An antibody Fv against a RelE/StbE family toxin

The starting design was an antibody Fv that sat against the strands and neighbouring loops of its target, a RelE/StbE family addiction module toxin from Bacteroidota. Every structure and outcome here was predicted, and none was measured.

Target: MNDIEEQEEHLYELYYATIFKKELKKFKKQAEKIKKILAVVKLLEKGGVSEIPKKMKPHMLIGQYQGCLECHIEGDLLLIWQQDDEEMVIVLERLGSHLELFSK

Starting design: VH: QVQLVQSGAEVKKPGSSVKVSCKASGGTSDNFAFSWVRQAPGQGLEYLGWISHKSGDTKYNEKFKGRVTITADKSTSTAYMELSSLRSEDTAVYYCARQYLPPEIFTAPRYWGQGTMVTVSS VL: DVVMTQSPLSLPVTLGQPASISCRSSQSVTDSDGDIHLYWFQQRPGQSPRRLIYKGSSRVSGVPDRFSGSGSGTDFTLKISRVEAEDVGVYYCMQIRQEPFTFGQGTKLEIK

Folding the sequences together gives this model.
């Protein structure tokens, strides 16, 4: 096995918020959605927001999610994360529908 | 690039206090803590505590509770560590560092100052 | 406090040969979700510590690929596949699972 190929070339340290872990578990029996979610997470680890395809509409949030970024994994499935380019850290914050993530 | 620059070396008498400064430059992030770690001559690293840049919340290693005070001035991006009632065993290099500190998440220190030698002699 | 115990404390190595450093914690530093709160640092002579490995096994960007970390729970290993002269220094493991955060005693790596 090639060490270079196994050691992911990535710029960011990846961390998970407690609520994100709970939200991810909701999809544990939805193999196709899990696969898409983890693929996007891997892109973020590799190079942050710049790796996210334009079709997923990555963008900065305001209001209650000030300082976070968002993208649309598919349909009404959103991923919200923080990205700190000084610490080279990504924290996965939320995962769910627009209603779930932006309702009170 | 984030840089941490500490105040110069200090020579102190037992029973006195020392206050070491640490100025951060080159960054705009709010989600970090200044942390302090010391290293006695020929010894390992010992964590003292941290202060959140955003909230000003502090946490101290209980070993030093009552003697260590960590403060910060957000307007100058400067943290301070004050150690009181100095003893000869407090002779050490004192490092400041930055740790990423969003809610619930801690990382290990990424950026370190150059260290400040504090010598306590009697 | 979580006690971090390193072995060996002194590690003379022939240039170009592998090196292995053990770190054992008195309590698990891997949480119930499998997240590992164990880091490795290098301190070259006269310098501040430098972070090498995060989350037990992940290399910090810019760290040479001859450094690798492994382990979980209470037992961790840092390996250097081919020691170079610039690798001289003291290596520390650090846990951040439980405050106060604690370091191992350090392992001094020297070229013999």
């Amino acid at each position: 096995m090639n060490d270079i190929e196994e050691q992911e070339e990535h710029l960011y340290e990846l961390y998970y918020a407690t609520i994100f872990k709970k939200e991810l578990k909701k999809f544990k029996k939805q193999a196709e959605k899990i696969k898409k979610i983890l693929a996007v997470v891997k892109l973020l680890e590799k190079g942050g927001v710049s790796e996210i395809p334009k079709k997923m509409k990555p963008h900065m949030l305001i209001g209650q999610y000030q300082g976070c970024l968002e993208c649309h994994i598919e349909g009404d499935l959103l991923l919200i994360w923080q990205q700190d380019d000084e610490e080279m850290v990504i924290v996965l914050e939320r995962l769910g529908s627009h209603l779930e993530l932006f309702s009170k | 690039q984030v840089q941490l620059v500490q105040s110069g070396a200090e020579v102190k008498k037992p029973g006195s206090s020392v206050k070491v400064s640490c100025k951060a430059s080159g960054g705009t992030s709010d989600n970090f803590a200044f942390s302090w770690v010391r290293q006695a001559p020929g010894q390992g690293l010992e964590y003292l505590g941290w202060i959140s840049h955003k909230s000003g919340d502090t946490k101290y290693n209980e070993k030093f509770k009552g003697r260590v005070t960590i403060t910060a001035d957000k307007s100058t991006s400067t943290a301070y560590m004050e150690l009181s009632s100095l003893r000869s065993e407090d002779t050490a290099v004192y490092y400041c560092a930055r740790q990423y500190l969003p809610p619930e998440i801690f990382t290990a220190p990424r950026y370190w100052g150059q260290g400040t030698m504090v010598t306590v002699s009697s | 406090d979580v006690v971090m115990t390193q072995s060996p404390l002194s590690l003379p190595v022939t240039l170009g040969q592998p090196a292995s450093i053990s770190c054992r914690s008195s309590q698990s530093v891997t949480d119930s979700d499998g997240d590992i709160h164990l880091y490795w640092f290098q301190q070259r002579p006269g310098q501040s510590p430098r972070r090498l490995i995060y989350k037990g096994s992940s290399r910090v960007s810019g760290v040479p690929d001859r450094f690798s970390g492994s382990g979980s729970g209470t037992d961790f290993t840092l390996k250097i596949s081919r020691v170079e002269a610039e690798d001289v220094g003291v290596y520390y493991c650090m846990q951040i699972r439980q405050e106060p955060f604690t370091f191992g005693q350090g392992t001094k790596l020297e070229i013999k």

Numbering runs sequentially along each chain, and antibody residues are labelled heavy or light. The heavy chain gathered around the target's acidic Asp84, Glu86 and Glu87, with CDR-H3 also covering target Tyr15, Val89 and Val91. The light chain formed salt bridges with target Glu13, Lys21 and Lys25. Each step mutated the best design so far, called the parent.

The first step was heavy Q99S+Y100F, in CDR-H3. Heavy Gln99 had no stable contact, while heavy Tyr100 lay against target Asp84, Glu87, Val89 and Val91. The variant's predicted affinity was similar to the parent's, and the parent stayed. Phenylalanine kept those contacts, suggesting that the hydroxyl was dispensable. The serine grazed target Glu87, and heavy Asn31 lost its hydrogen bond to target Gln82.

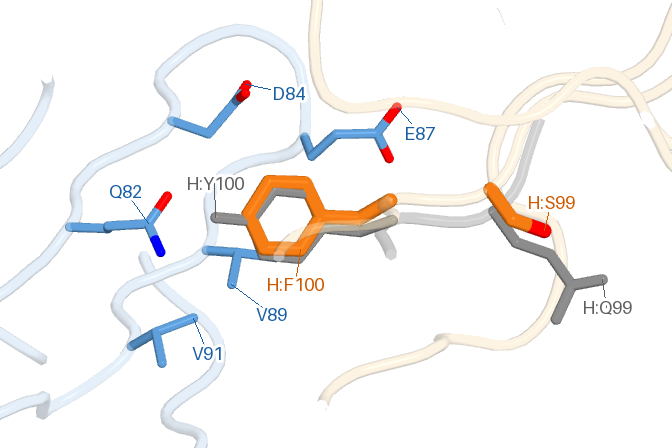
Heavy Q99S+Y100F, with old side chains in gray, new ones in orange, and target Gln82, Asp84, Glu87, Val89 and Val91 in blue. Only one of the repeated predictions is pictured each time, with dashes for its possible hydrogen bonds; the text follows the consensus of the predictions, so the two can differ.

Heavy E104N replaced a CDR-H3 glutamate that hydrogen-bonded to the backbone and side chain of target Thr18. The modelled complex bound about as tightly as the parent, and the mutation was set aside. Asparagine made no lasting contact, and the heavy Asn31 bond disappeared again. These bonds may have been worth little, since polar groups can also bond with water.

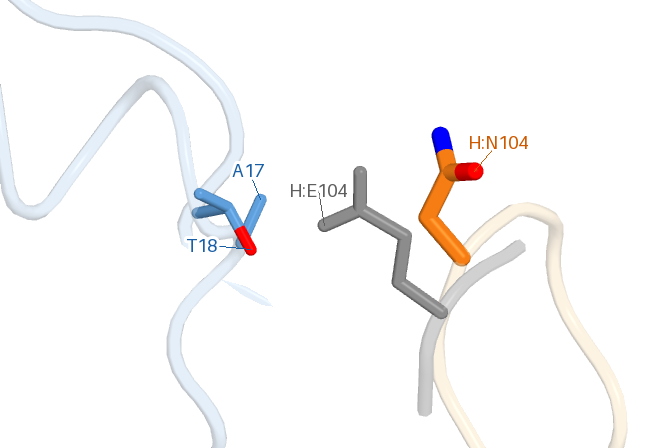
Heavy E104N beside target Ala17 and Thr18.

Heavy Y100M put a flexible side chain where the ring met the target's valines and acidic residues. Predicted affinity was retained, leaving the parent in place. Methionine reached target Asp84, Glu87 and Val89, though not Val91, so nonpolar bulk apparently sufficed without a ring.

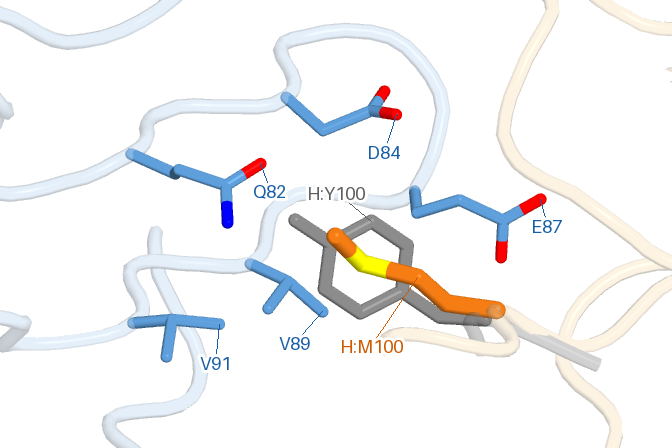
Heavy Y100M with target Asp84, Glu87, Val89 and Val91.

Next, heavy Y100N + light V60H changed that same tyrosine and a CDR-L2 valine that brushed target Glu13. In predicted binding, this was a large step backward, and the pair was dropped. No reliable pose emerged. A small polar residue probably covered the target's valines poorly, but the histidine could have shared the blame.

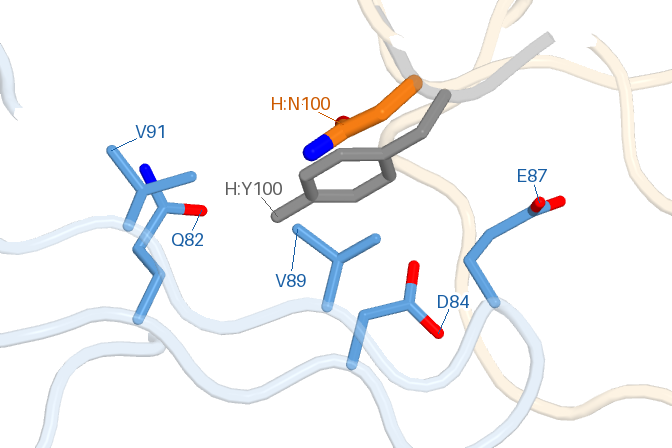
Heavy Y100N with target Asp84, Glu87, Val89 and Val91.

Heavy R98H replaced the CDR-H3 arginine that formed salt bridges with target Glu86 and Glu87. As a result, computed affinity decreased, and arginine stayed. Histidine, shorter and mostly uncharged, offered just a hydrogen bond to target Glu87. Heavy Val2, Asn31 and Tyr100 also lost contact with target Glu86, Gln82 and Val91, respectively, although heavy Thr28 gained packing against that Glu86. The cost may have combined lost charge pairing with loosened neighbours.

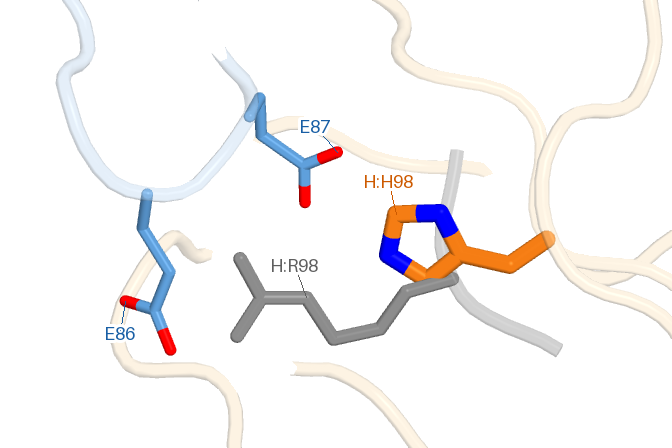
Heavy R98H beside target Glu86 and Glu87.

Heavy Y100F + light S58N removed the hydroxyl from the ring over target Val89 and Val91 and changed a CDR-L2 serine with no stable contact. This variant's predicted affinity was higher, and it became the parent. Phenylalanine kept the tyrosine's partners and asparagine found none, so the contacts did not explain the gain. Neither mutation was tested alone.

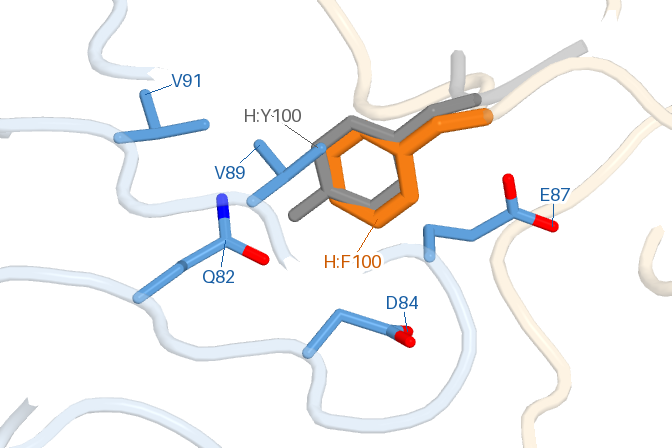
Heavy Y100F with target Asp84, Glu87, Val89 and Val91.

Heavy F106W enlarged a CDR-H3 ring that only skimmed target Tyr15. The complex was predicted to bind as tightly as the parent, which was kept. Tryptophan made the same glancing contact, so its extra surface seemingly went unused.

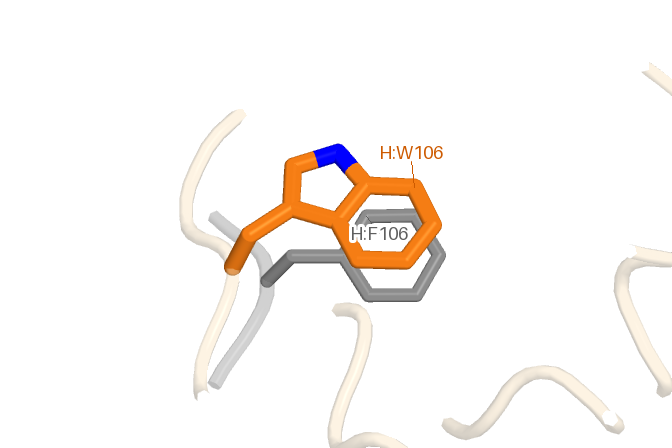
Heavy F106W, with no target residue near enough to draw.

Heavy R98Q + light S61K changed the arginine bridging target Glu86 and Glu87, along with a CDR-L2 serine that grazed target His10 and Leu11. Computed affinity was retained, and the pair was not carried forward. Neither new residue held a contact, and the pose shifted. Heavy Val2 and Ser29 lost contacts with the acidic patch, while heavy Thr28 gained packing against target Glu86, and heavy Arg110 and Tyr111 gained a salt bridge and a hydrogen bond to target Glu87. That rearrangement may have made up for the arginine.

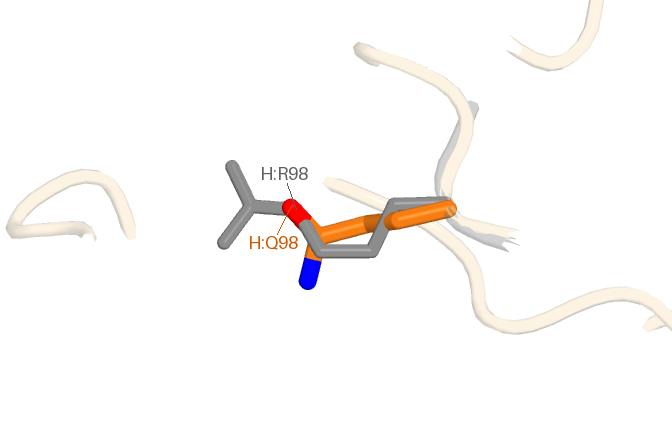
Heavy R98Q, with the old binder laid onto the new pose and no target residue near enough to draw.

Light R59I replaced a CDR-L2 arginine that had no persistent partner on the target. For predicted binding, this was neither a gain nor a loss, and the parent stood. Isoleucine had no partner either, probably explaining why the lost charge mattered little.

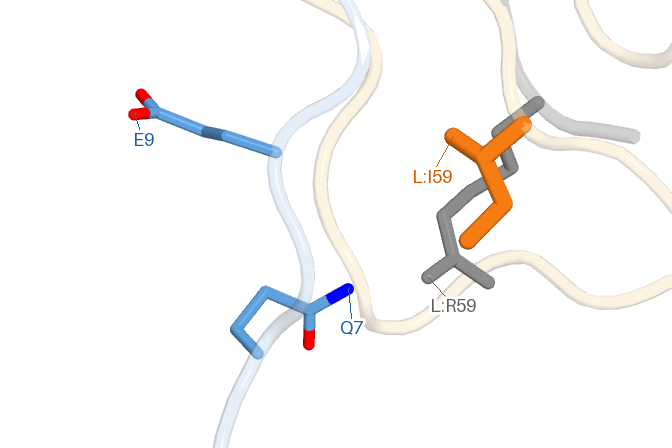
Light R59I with target Gln7 and Glu9.

Heavy T107R changed a CDR-H3 threonine resting against target Tyr15. Expected affinity fell sharply as a result, and the mutation was discarded. The variant could not be placed with confidence, but a long, charged side chain plausibly did not fit where the compact threonine had sat.

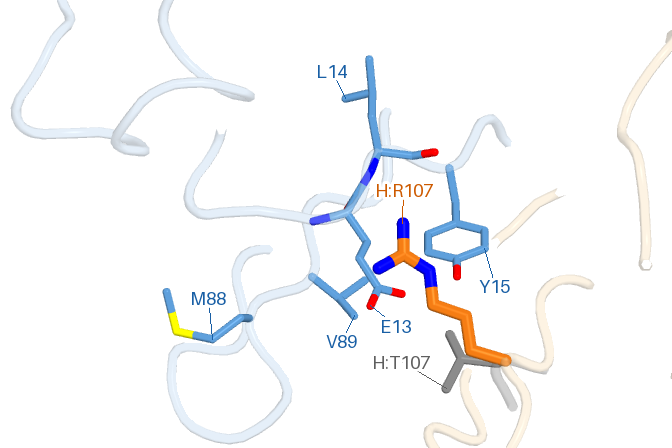
Heavy T107R laid onto the earlier design's pose, with target Glu13, Leu14, Tyr15, Met88 and Val89.

Heavy P103M + light Y54L altered a CDR-H3 proline that brushed target Gln82 and a framework tyrosine lying against target Glu13. The variant's predicted affinity was lower, and the parent remained. Methionine met target Glu93 and leucine still met target Glu13, but heavy Glu104 lost its bonds to target Thr18, and heavy Tyr111 its packing against target Glu86. Losing the Thr18 bonds had been tolerated before, so a reshaped loop or the missing aromatic ring may have contributed.

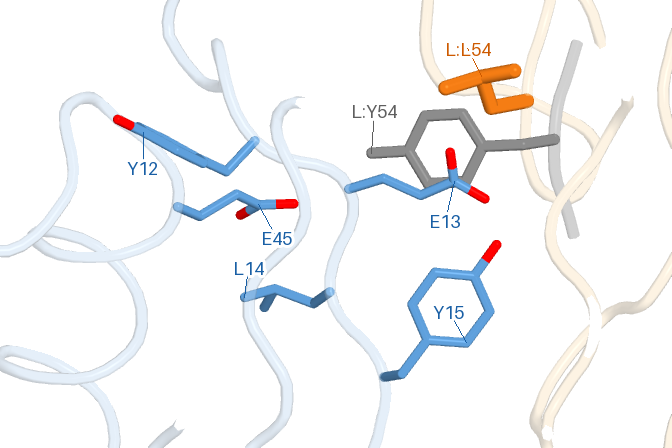
Light Y54L with target Tyr12, Glu13, Leu14, Tyr15 and Glu45.

Heavy I105F+R110N made two changes in CDR-H3. The isoleucine covered target Tyr15 and Val91, while the arginine paired with target Glu13, bonded to the backbone of target Glu87, and lay against that residue and target Met88. The modelled complex bound as tightly as the parent, and neither mutation was kept. Phenylalanine preserved the packing, whereas asparagine made only a hydrogen bond to target Glu87. Either the arginine was dispensable or the larger ring offset its loss.

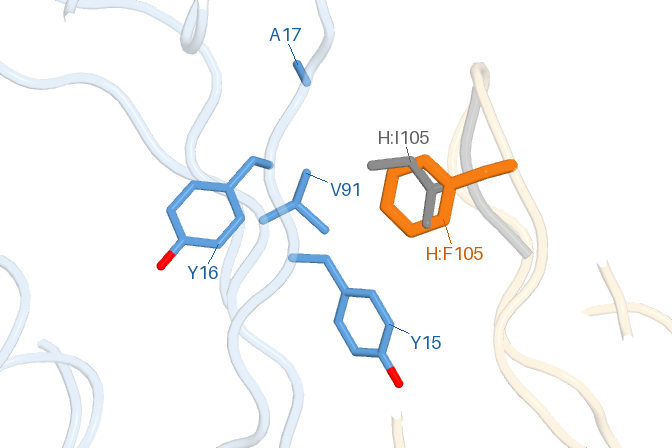
Heavy I105F with target Tyr15, Tyr16, Ala17 and Val91.

Heavy P102N replaced a CDR-H3 proline in faint contact with target Gln82 and Val91. Predicted affinity improved, making this the new parent. Asparagine hydrogen-bonded to target Gln82, something a proline side chain cannot do, and this pairing of amides likely supplied the gain.

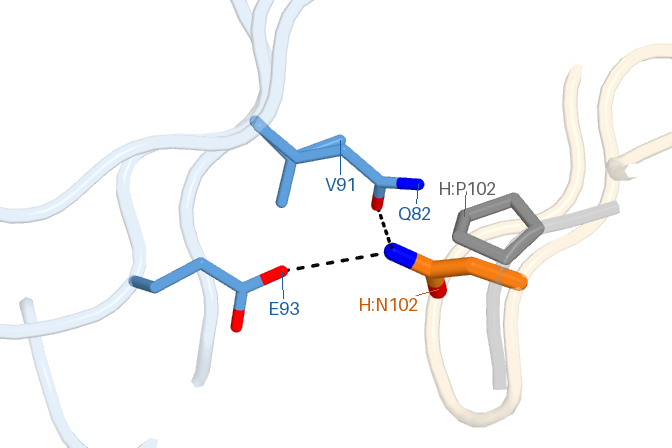
Heavy P102N with target Gln82, Val91 and Glu93.

Light R59G removed the side chain of the CDR-L2 arginine that lacked a stable contact. In terms of computed binding, it was neither an advance nor a setback, and arginine stayed. Glycine made no contact either, again suggesting that this position contributed little.

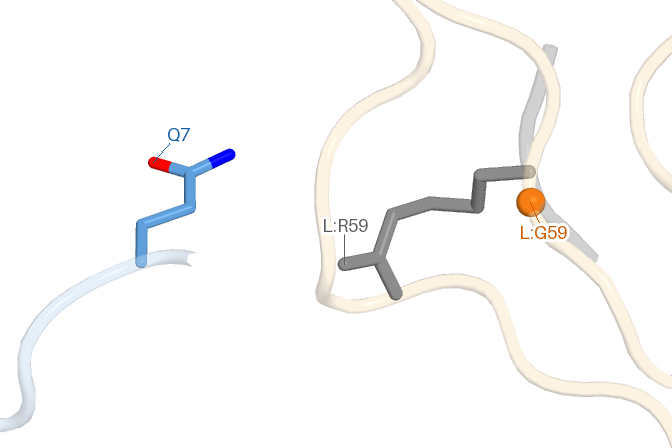
Light R59G with target Gln7.

Heavy N102F+E104A changed the asparagine bonded to target Gln82 and the glutamate that touched target Ala17 and bonded to target Thr18. As a result, predicted affinity decreased, and the pair was dropped. Phenylalanine leaned on target Gln82 without a hydrogen bond, and alanine held no contact. The earlier tolerance of heavy E104N pointed toward the lost asparagine as the cause, though this step did not separate the two.

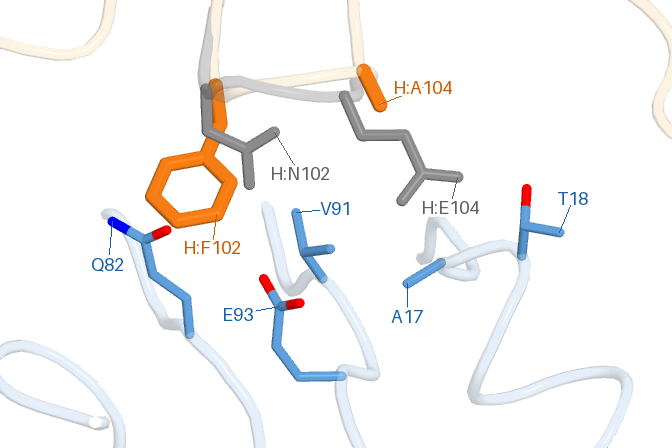
Heavy N102F+E104A with target Ala17, Thr18, Gln82, Val91 and Glu93.

Heavy Q99G removed a CDR-H3 side chain that, in this parent, just grazed target Glu87. The variant's predicted affinity was higher, and it became the parent. Glycine itself hardly touched the target, but neighbouring heavy Phe100 gained a backbone hydrogen bond to target Glu87, while heavy Arg110 lost its bond to that residue's backbone. Heavy Glu104 added packing against target Thr18, and light Tyr54 bonded to target His10. Glycine's flexibility may have let the loop settle more closely.

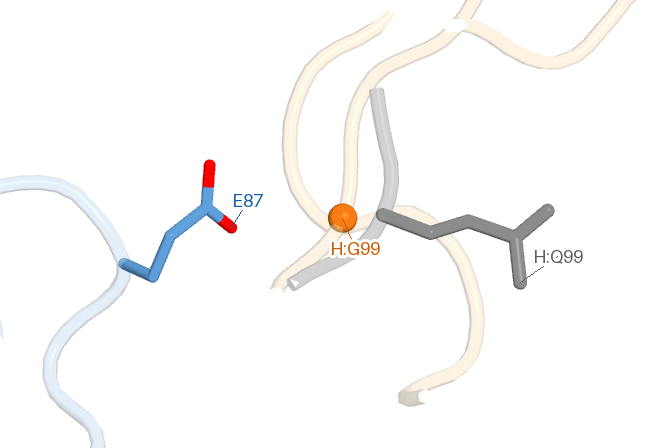
Heavy Q99G beside target Glu87.

The best design overall carried heavy Q99G+Y100F+P102N and light S58N. It was predicted to bind far better than the start, with a confidently modelled interface.

Final design: VH: QVQLVQSGAEVKKPGSSVKVSCKASGGTSDNFAFSWVRQAPGQGLEYLGWISHKSGDTKYNEKFKGRVTITADKSTSTAYMELSSLRSEDTAVYYCARGFLNPEIFTAPRYWGQGTMVTVSS VL: DVVMTQSPLSLPVTLGQPASISCRSSQSVTDSDGDIHLYWFQQRPGQSPRRLIYKGSNRVSGVPDRFSGSGSGTDFTLKISRVEAEDVGVYYCMQIRQEPFTFGQGTKLEIK

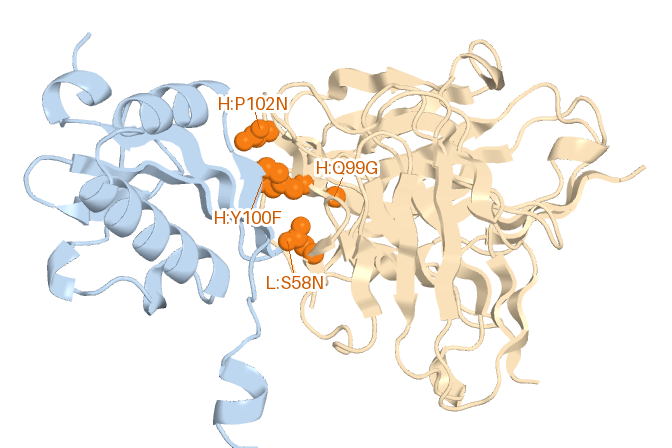
The whole final complex, with the target pale blue, the binder pale orange and side chains that differ from the start as orange spheres.

So what did this target want from a binder? The predictions favored nonpolar bulk at heavy 100 and 105, over target Val89, Val91 and Tyr15, with phenylalanine and isoleucine in the best design. Nearby, they favored glycine at heavy 99, an amide at heavy 102 facing target Gln82, and compact threonine at heavy 107.

Complementary charges surrounded that core. Heavy Arg98 met target Glu86 and Glu87, heavy Arg110 and light Arg51 met target Glu13, and light Asp33 and Asp35 met target Lys21, although each heavy-chain arginine could be replaced within one particular pair of mutations. Heavy 104, heavy 106 and light 59 tolerated the single mutations tried.

The predictions argued against arginine at heavy 107 and histidine at heavy 98. Less certainly, because the mutations came in pairs, they also disfavored a small polar residue at heavy 100, losing the hydrogen bond at heavy 102, and replacing heavy Pro103 together with light Tyr54.